# Reading the interface between a minibinder and an Rhs protein

The starting design was an 87-residue minibinder that laid its second and third helices against a largely helical surface of its target, the type IV secretion protein Rhs from Bacillaceae.

Target sequence, possibly a single domain: MNKLKNAIQNIDELSELRKKMSELGITKEYDEALIKMDFGKYLRGLIGDPPIAMIDPHAHHILFKKGLGEAQQKLVQEGQEILRKYDIDPVIGKENLVWAPNRVAGQHSIAALKNVVNQLKAVDAAGADLDDIIEILEDLGKQVASRRWR

Starting binder sequence: LEAYLNPLTEKDVDRIVQTLEAAEILQRDLRAVFVELMEEIFAALAEGSPAAEREFQNLQRRLERLIEVLFMALKAEEKVRRRNGGN

Folding the sequences together gives this model.
């Protein structure tokens, strides 16, 4: 059984349903239910276990799934709109998820969020295709995944 | 989508409006069912087992039907507001 192929199809179907829900004005309920999902269990099934050497790994959203407070939430929404423009689901899409060490200083700061959103905006404004967006996400993902105490 | 949800007749709209006006509790219940269904769908997605895949497909079909009902009700409500001089 091809679990990755099923997962990709299920992600695509949910993304299309969310577009319908946006037309109905009920995406808040969808998003609130989604954010409660066990992303560690999800990511392990999607791409396998975290690297053995990684200390205290967690499923990390390269572009945060939710902002703390109004200013962060606005930035999150702007970034998520860009990802959706390129058919990347910002919450369950594997392109925006990576295994990363937990409890790293500054990993969830507004400065980290601004860095991600600004890079997405710059690449989008320059006329990106999907591969360009994926490349930026991969580079950012490597940075957070490789951060160690030493 | 439009072909799937052809325009409703005026008699259909009147029936739906009467039902909706009498069934505010139903609207609340549909939202609660929607949230509960979404939570179950995401739990099945995270689990990913063969049994969870079958459950995901079943739950998704139920969700799509619920969305269709909500869409028809909202279109009917809009038609009623337009006819009655709503904002």
């Amino acid at each position: 059984m091809n679990k990755l192929k099923n997962a990709i199809q299920n992600i695509d179907e949910l993304s299309e349903l969310r577009k319908k829900m946006s037309e109905l004005g009920i995406t808040k309920e969808y998003d609130e239910a989604l954010i409660k999902m066990d992303f560690g269990k999800y990511l392990r099934g999607l791409i396998g276990d975290p690297p053995i050497a990684m200390i205290d790994p967690h499923a990390h959203h390269i572009l945060f799934k939710k902002g703390l407070g109004e200013a962060q939430q606005k930035l999150v929404q702007e970034g998520q709109e860009i990802l959706r423009k390129y058919d990347i689901d910002p919450v369950i899409g594997k392109e925006n998820l990576v295994w990363a060490p937990n409890r790293v200083a500054g990993q969830h700061s507004i400065a980290a969020l601004k860095n991600v959103v600004n890079q997405l905006k710059a690449v989008d404004a320059a006329g990106a295709d999907l591969d360009d967006i994926i490349e930026i996400l991969e580079d950012l993902g490597k940075q957070v995944a490789s951060r160690r105490w030493r | 989508l439009e072909a799937y949800l052809n325009p409703l007749t005026e008699k259909d709209v009147d029936r739906i409006v009467q039902t909706l006006e009498a069934a505010e509790i139903l609207q609340r219940d549909l939202r609660a069912v929607f949230v509960e269904l979404m939570e179950e769908i995401f739990a099945a997605l995270a689990e990913g087992s063969p049994a969870a895949e079958r459950e995901f497909q079943n739950l998704q079909r139920r969700l799509e039907r619920l969305i269709e009902v909500l869409f028809m009700a909202l279109k009917a409500e809009e038609k009623v507001r337009r006819r009655n001089g709503g904002n």

Binder helix 2 ran along the target from Met21 to Tyr42 and also reached Ile92, while helix 3 followed the target from Asn6 to Leu24. Each variant was compared with the working design, meaning the best design up to that point. All structures and outcomes here are computed predictions, and none was tested in the laboratory.

## Helix 2 and the surface beneath it

The first variant changed binder phenylalanine 42 to glutamate. The ring had sat among target Leu14, Tyr30, Ala33, Leu34 and Met37. The predicted effect on binding was a large reduction. No reliable bound arrangement emerged, probably because a charged carboxylate is costly to bury in so hydrophobic a pocket.

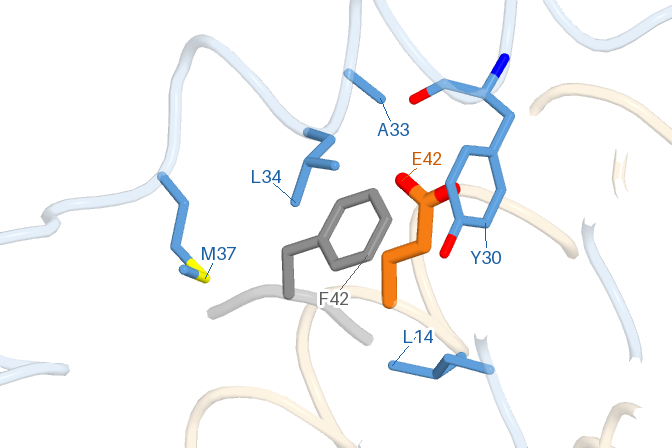
Phenylalanine 42 (gray) to glutamate (orange), overlaid on the earlier pose, with target Leu14, Tyr30, Ala33, Leu34 and Met37 in blue. Only one of the repeated predictions is pictured each time, with dashes for its possible hydrogen bonds; only those that persist from model to model count as bonds in the text.

Leucine 45 to serine replaced a side chain that rested against target Tyr42 and Ile92. It left the design a far weaker predicted binder. The complex could not be modelled with confidence, and a small polar serine presumably could not cover that nonpolar patch.

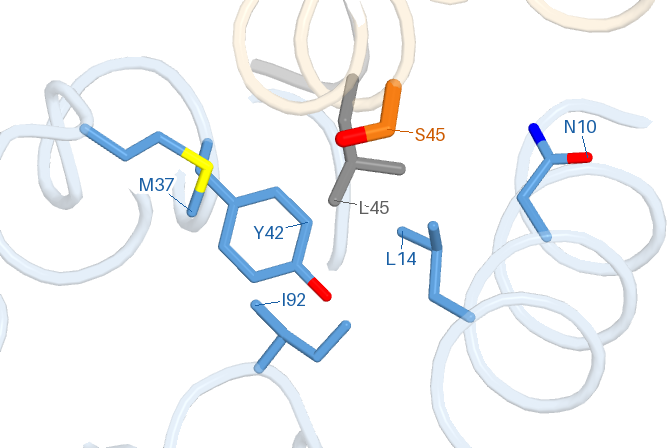
Leucine 45 to serine, overlaid on the earlier pose near target Met37, Tyr42 and Ile92.

Methionine 38 to glutamine came together with glutamate 47 to tyrosine. The methionine had touched target Tyr30, and the glutamate had formed a salt bridge with target Lys41. Following these substitutions, the target was expected to be bound far worse. The binder's placement became uncertain, and either the added polarity at 38 or the lost charge at 47 could have been responsible.

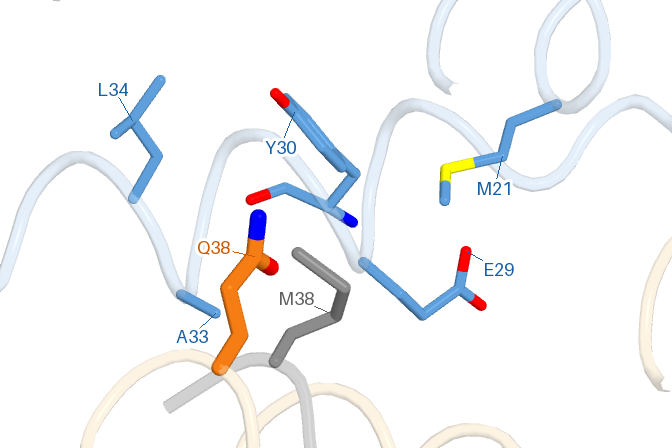
Methionine 38 to glutamine, overlaid on the earlier pose near target Met21, Tyr30 and Leu34.

Alanine 46 to aspartate altered a spot where a methyl group lay against target Met37 and Tyr42. Introduced into the working design, it produced a large computed loss in binding. There was no dependable structure to inspect, but the space was probably too tight and nonpolar for aspartate.

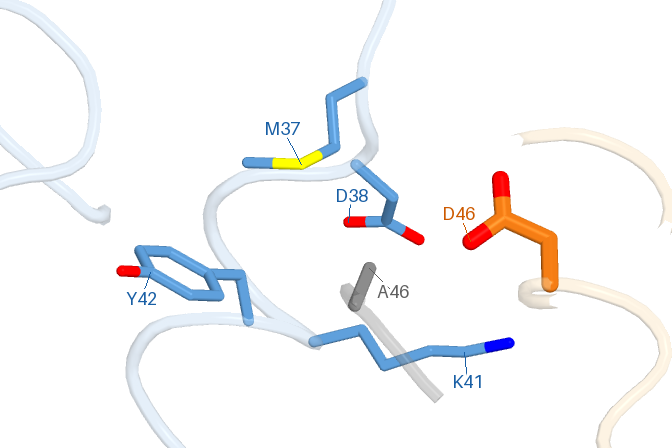
Alanine 46 to aspartate, overlaid on the earlier pose near target Met37, Asp38, Lys41 and Tyr42.

Glutamate 39 to methionine replaced a residue that touched target Ala33 and paired with target Lys36. This variant was predicted to be affinity-lowering. Its pose was uncertain, though the loss of the salt bridge offered a plausible reason.

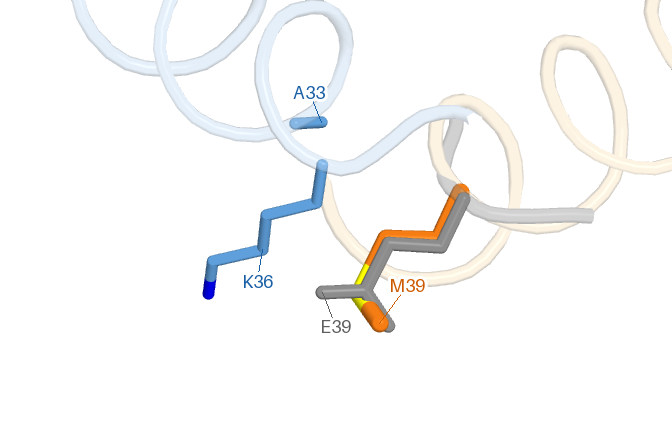
Glutamate 39 to methionine, beside target Ala33 and Lys36.

Leucine 45 to glutamine was combined with glutamine 57 to isoleucine on helix 3. The leucine had contacted target Tyr42 and Ile92, while the glutamine had hydrogen-bonded to target Asn10. Judged against the working design, the modelled effect was a large reduction in binding. No trustworthy pose resulted. This agreed with the earlier polar substitution at 45, although the change at 57 may have contributed. The starting sequence remained the working design.

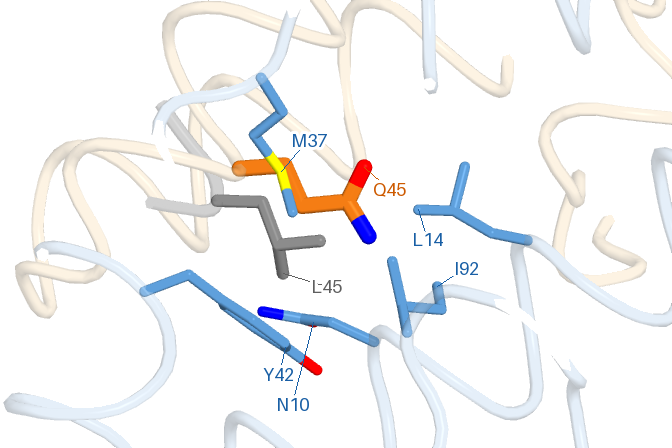
Leucine 45 to glutamine, overlaid on the earlier pose near target Asn10, Tyr42 and Ile92.

## Helix 3 and the target's N-terminal region

Glutamine 60 to arginine changed a residue that hydrogen-bonded to target Glu13 and lay against both Glu13 and Leu17. It made the design a stronger predicted binder and was carried forward. The arginine formed a salt bridge with Glu13, suggesting a benefit from complementary charge. Binder Met38 also gained contacts with target Leu17 and Met21, and binder Leu45 with target Asn10.

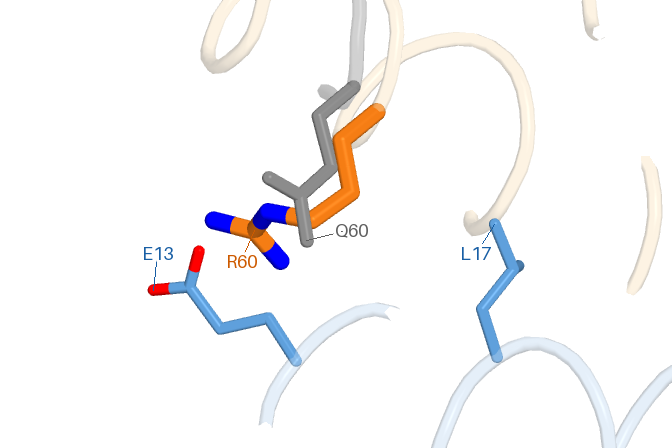
Glutamine 60 to arginine, beside target Glu13 and Leu17.

Isoleucine 67 to leucine was paired with leucine 70 to tyrosine. Both original residues had touched target Leu24, and the isoleucine also met target Lys20. With this pair, the target was expected to be bound better, and both substitutions entered the working design. Leu67 now lay against target Met21 and Leu24, Tyr70 spanned target Leu24 and Ile26, and binder Arg31 also reached Ile26. Fuller coverage of this hydrophobic patch probably helped, but neither substitution could be credited alone.

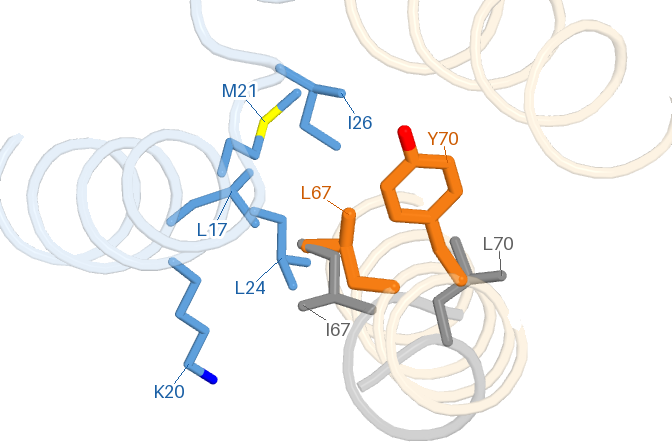
Isoleucine 67 to leucine and leucine 70 to tyrosine, near target Lys20, Met21, Leu24 and Ile26.

Leucine 63 to isoleucine moved the branch point of a side chain touching target Leu17. It produced essentially no net change in computed binding and was not kept. The similarly hydrophobic isoleucine held the same contact. New contacts elsewhere, including binder Ile41 with target Leu14, brought no evident advantage.

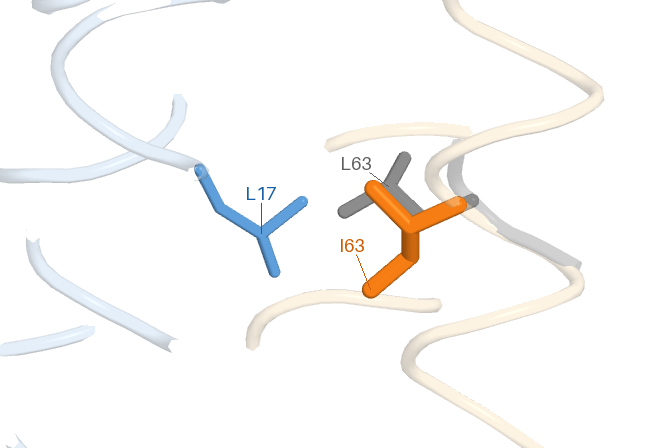
Leucine 63 to isoleucine, beside target Leu17.

Valine 35 to arginine, on helix 2, accompanied leucine 67 to tyrosine. The valine had rested on target Glu29, and the leucine on target Met21 and Leu24. The prediction classed this variant as affinity-lowering, and it was dropped. Arg35 touched Glu29 without forming a salt bridge, while Tyr67 exchanged target Met21 for Lys20. Binder Glu64 lost its salt bridge to target Lys20, and binder Ala46 its contact with target Lys41. Added bulk at either position may have disturbed the fit.

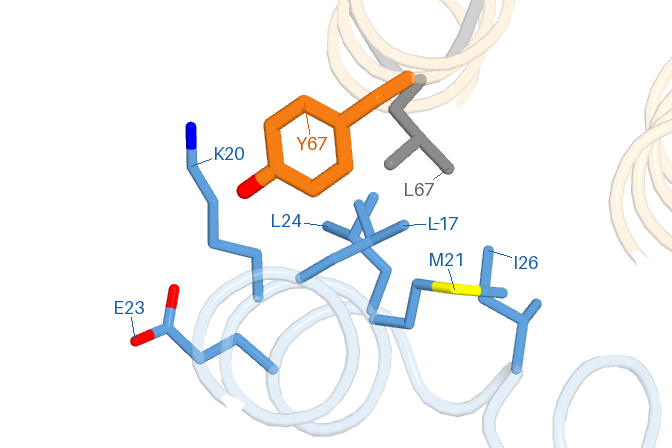
Leucine 67 to tyrosine, near target Lys20, Met21 and Leu24.

Phenylalanine 71 to aspartate replaced a ring lying against target Leu24. The predicted effect on binding was about neutral, and phenylalanine stayed. Aspartate still touched Leu24, so this position was probably exposed enough to keep a charge hydrated.

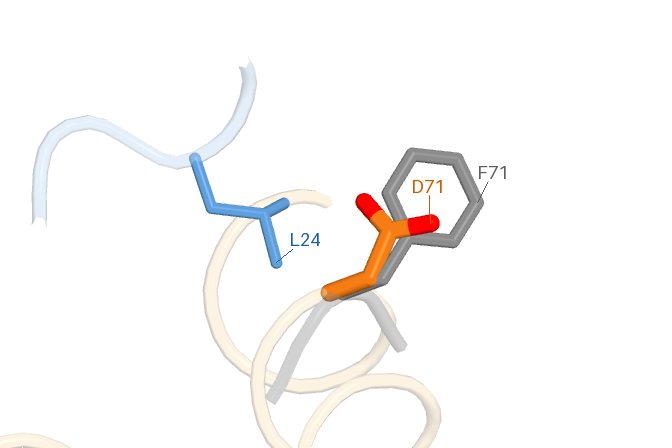
Phenylalanine 71 to aspartate, beside target Leu24.

Glutamate 53 to glutamine removed the charge from a hydrogen-bond partner of target Asn10. It left an about equally good predicted binder and was not adopted. Glutamine preserved the bond and also touched target Asn6, suggesting that a neutral polar group sufficed.

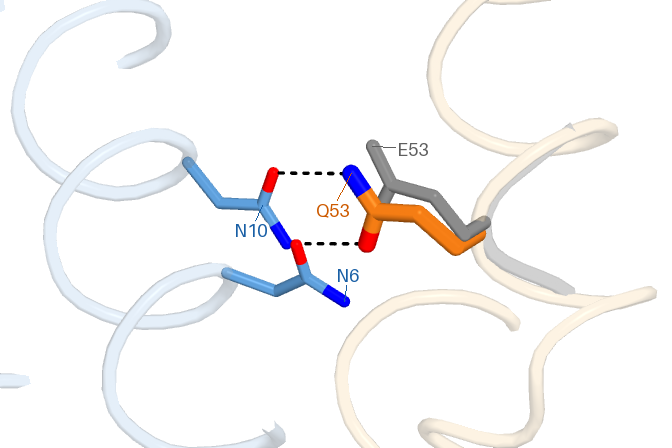
Glutamate 53 to glutamine, beside target Asn6 and Asn10.

## The flanks of the two helices

Phenylalanine 34 to isoleucine shortened a helix 2 side chain that leaned on target Ile26. Following this substitution, the target was predicted to be bound better, and the variant became the working design. Isoleucine only grazed target Met21 and Ile26, so its own contacts did not explain the gain. Binder Leu45 now met target Met37 and binder Leu74 met target Leu24, perhaps because the helices settled differently without the ring.

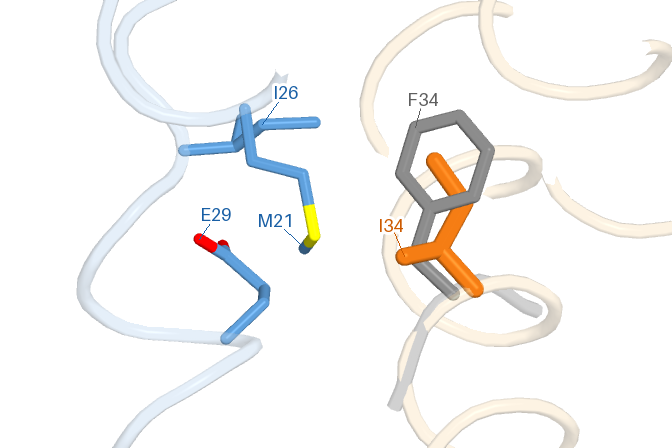
Phenylalanine 34 to isoleucine, near target Met21, Ile26 and Glu29.

Isoleucine 34 to serine was then combined with alanine 46 to serine. The isoleucine had brushed target Met21 and Ile26, and the alanine had fitted against target Met37, Lys41 and Tyr42. The pair produced a loss in modelled binding and was set aside. Ser34 remained marginal, while Ser46 hydrogen-bonded to the backbone of target Asp38 but lost Met37. Binder Tyr70 and Leu74 parted from target Ile26 and Leu24, respectively. The new bond apparently did not repay the lost nonpolar packing, though the two effects were not separated.

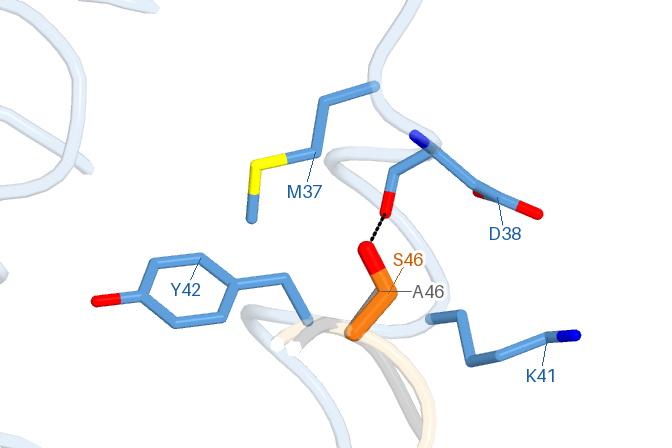
Alanine 46 to serine, near target Met37, Asp38, Lys41 and Tyr42.

Glutamate 64 to tryptophan replaced a helix 3 residue that touched target Leu17 and formed a salt bridge with target Lys20. The variant was predicted to be roughly affinity-preserving and was not retained. The ring lay across target Glu16, Leu17 and Lys20, where broader packing may have offset the missing charge pair.

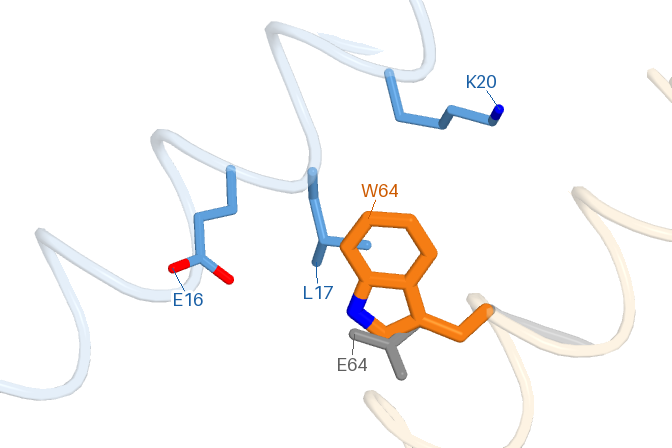
Glutamate 64 to tryptophan, beside target Glu16, Leu17 and Lys20.

Glutamate 39 to aspartate came with glutamate 47 to lysine. These glutamates had paired with target Lys36 and Lys41, respectively. The computed effect on binding was about neutral, and neither substitution was kept. Asp39 held its salt bridge but no longer reached target Ala33, Lys47 scarcely met target Lys41, and binder Arg31 lost its packing against target Glu29. The charge pair at 47 therefore seemed dispensable.

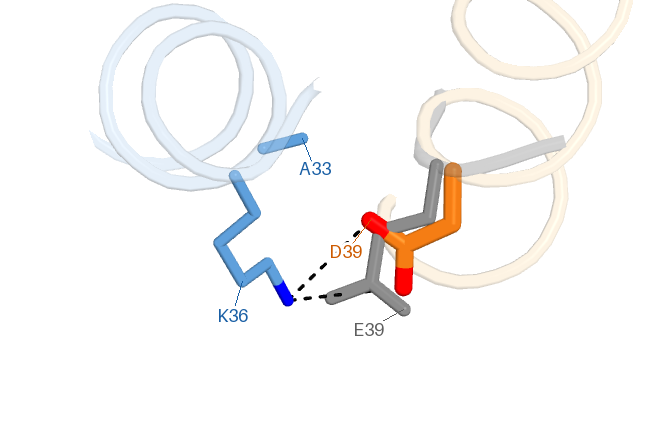
Glutamate 39 to aspartate, beside target Ala33 and Lys36.

Glutamate 47 to aspartate, made alone, shortened the partner of target Lys41. It left the design a comparable predicted binder, and glutamate stayed. Aspartate lay against Lys41 and kept the salt bridge, probably because the flexible lysine could meet either length.

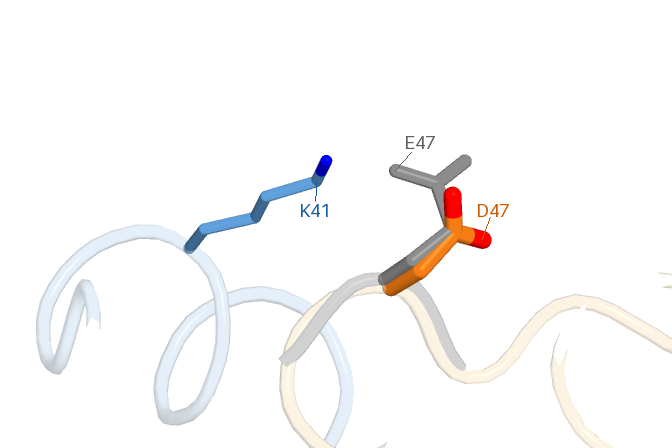
Glutamate 47 to aspartate, beside target Lys41.

Phenylalanine 71 to aspartate was tried again, now with Ile34 in the binder and the ring still against target Leu24. The target was expected to be bound about as well as by the working design, which went unchanged. Aspartate again kept the contact, consistent with a tolerant edge position.

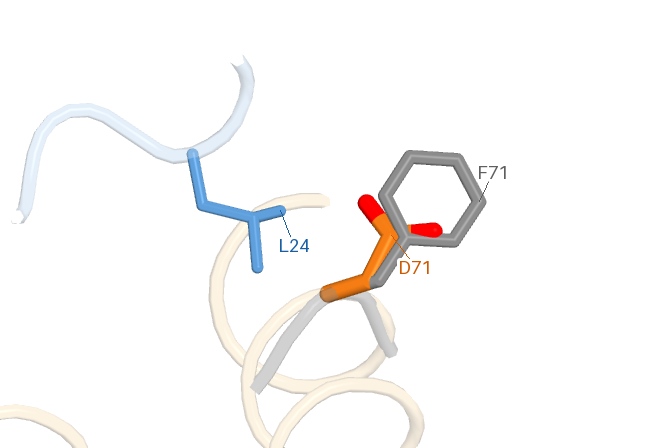
Phenylalanine 71 to aspartate, shown with target Leu24.

## The interface as a whole

The best design carried phenylalanine 34 to isoleucine, glutamine 60 to arginine, isoleucine 67 to leucine and leucine 70 to tyrosine. It was predicted to bind far better than the start, with a confidently modelled interface.

Final binder sequence: LEAYLNPLTEKDVDRIVQTLEAAEILQRDLRAVIVELMEEIFAALAEGSPAAEREFQNLRRRLERLLEVYFMALKAEEKVRRRNGGN

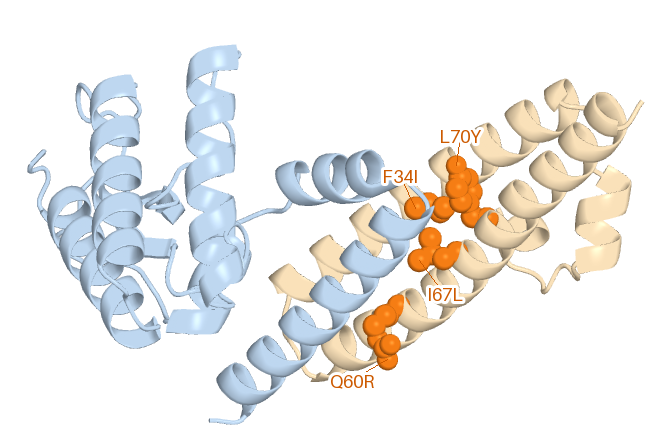
The final complex, with the target pale blue, the binder pale orange and the side chains that differ from the start as orange spheres.

The predictions favored a hydrophobic core on binder helix 2: phenylalanine at 42 in the pocket around target Tyr30, leucine at 45 against target Tyr42 and Ile92, and a small alanine at 46. Methionine at 38 probably belonged to this core, although it was never changed alone. Nearby, they favored an acidic residue at 39 facing target Lys36, and isoleucine over phenylalanine at 34.

On helix 3 they favored arginine at 60 beside target Glu13, although the final model showed packing there without the salt bridge. They also favored leucine at 67 together with tyrosine at 70, covering target Met21, Leu24 and Ile26. Binder positions 47, 53, 63, 64 and 71 each allowed some variation. The choices to avoid, on these predictions, were the pairing of arginine at 35 with tyrosine at 67, a nonpolar replacement for the acid at 39 and, above all, polar or charged side chains in the helix 2 core.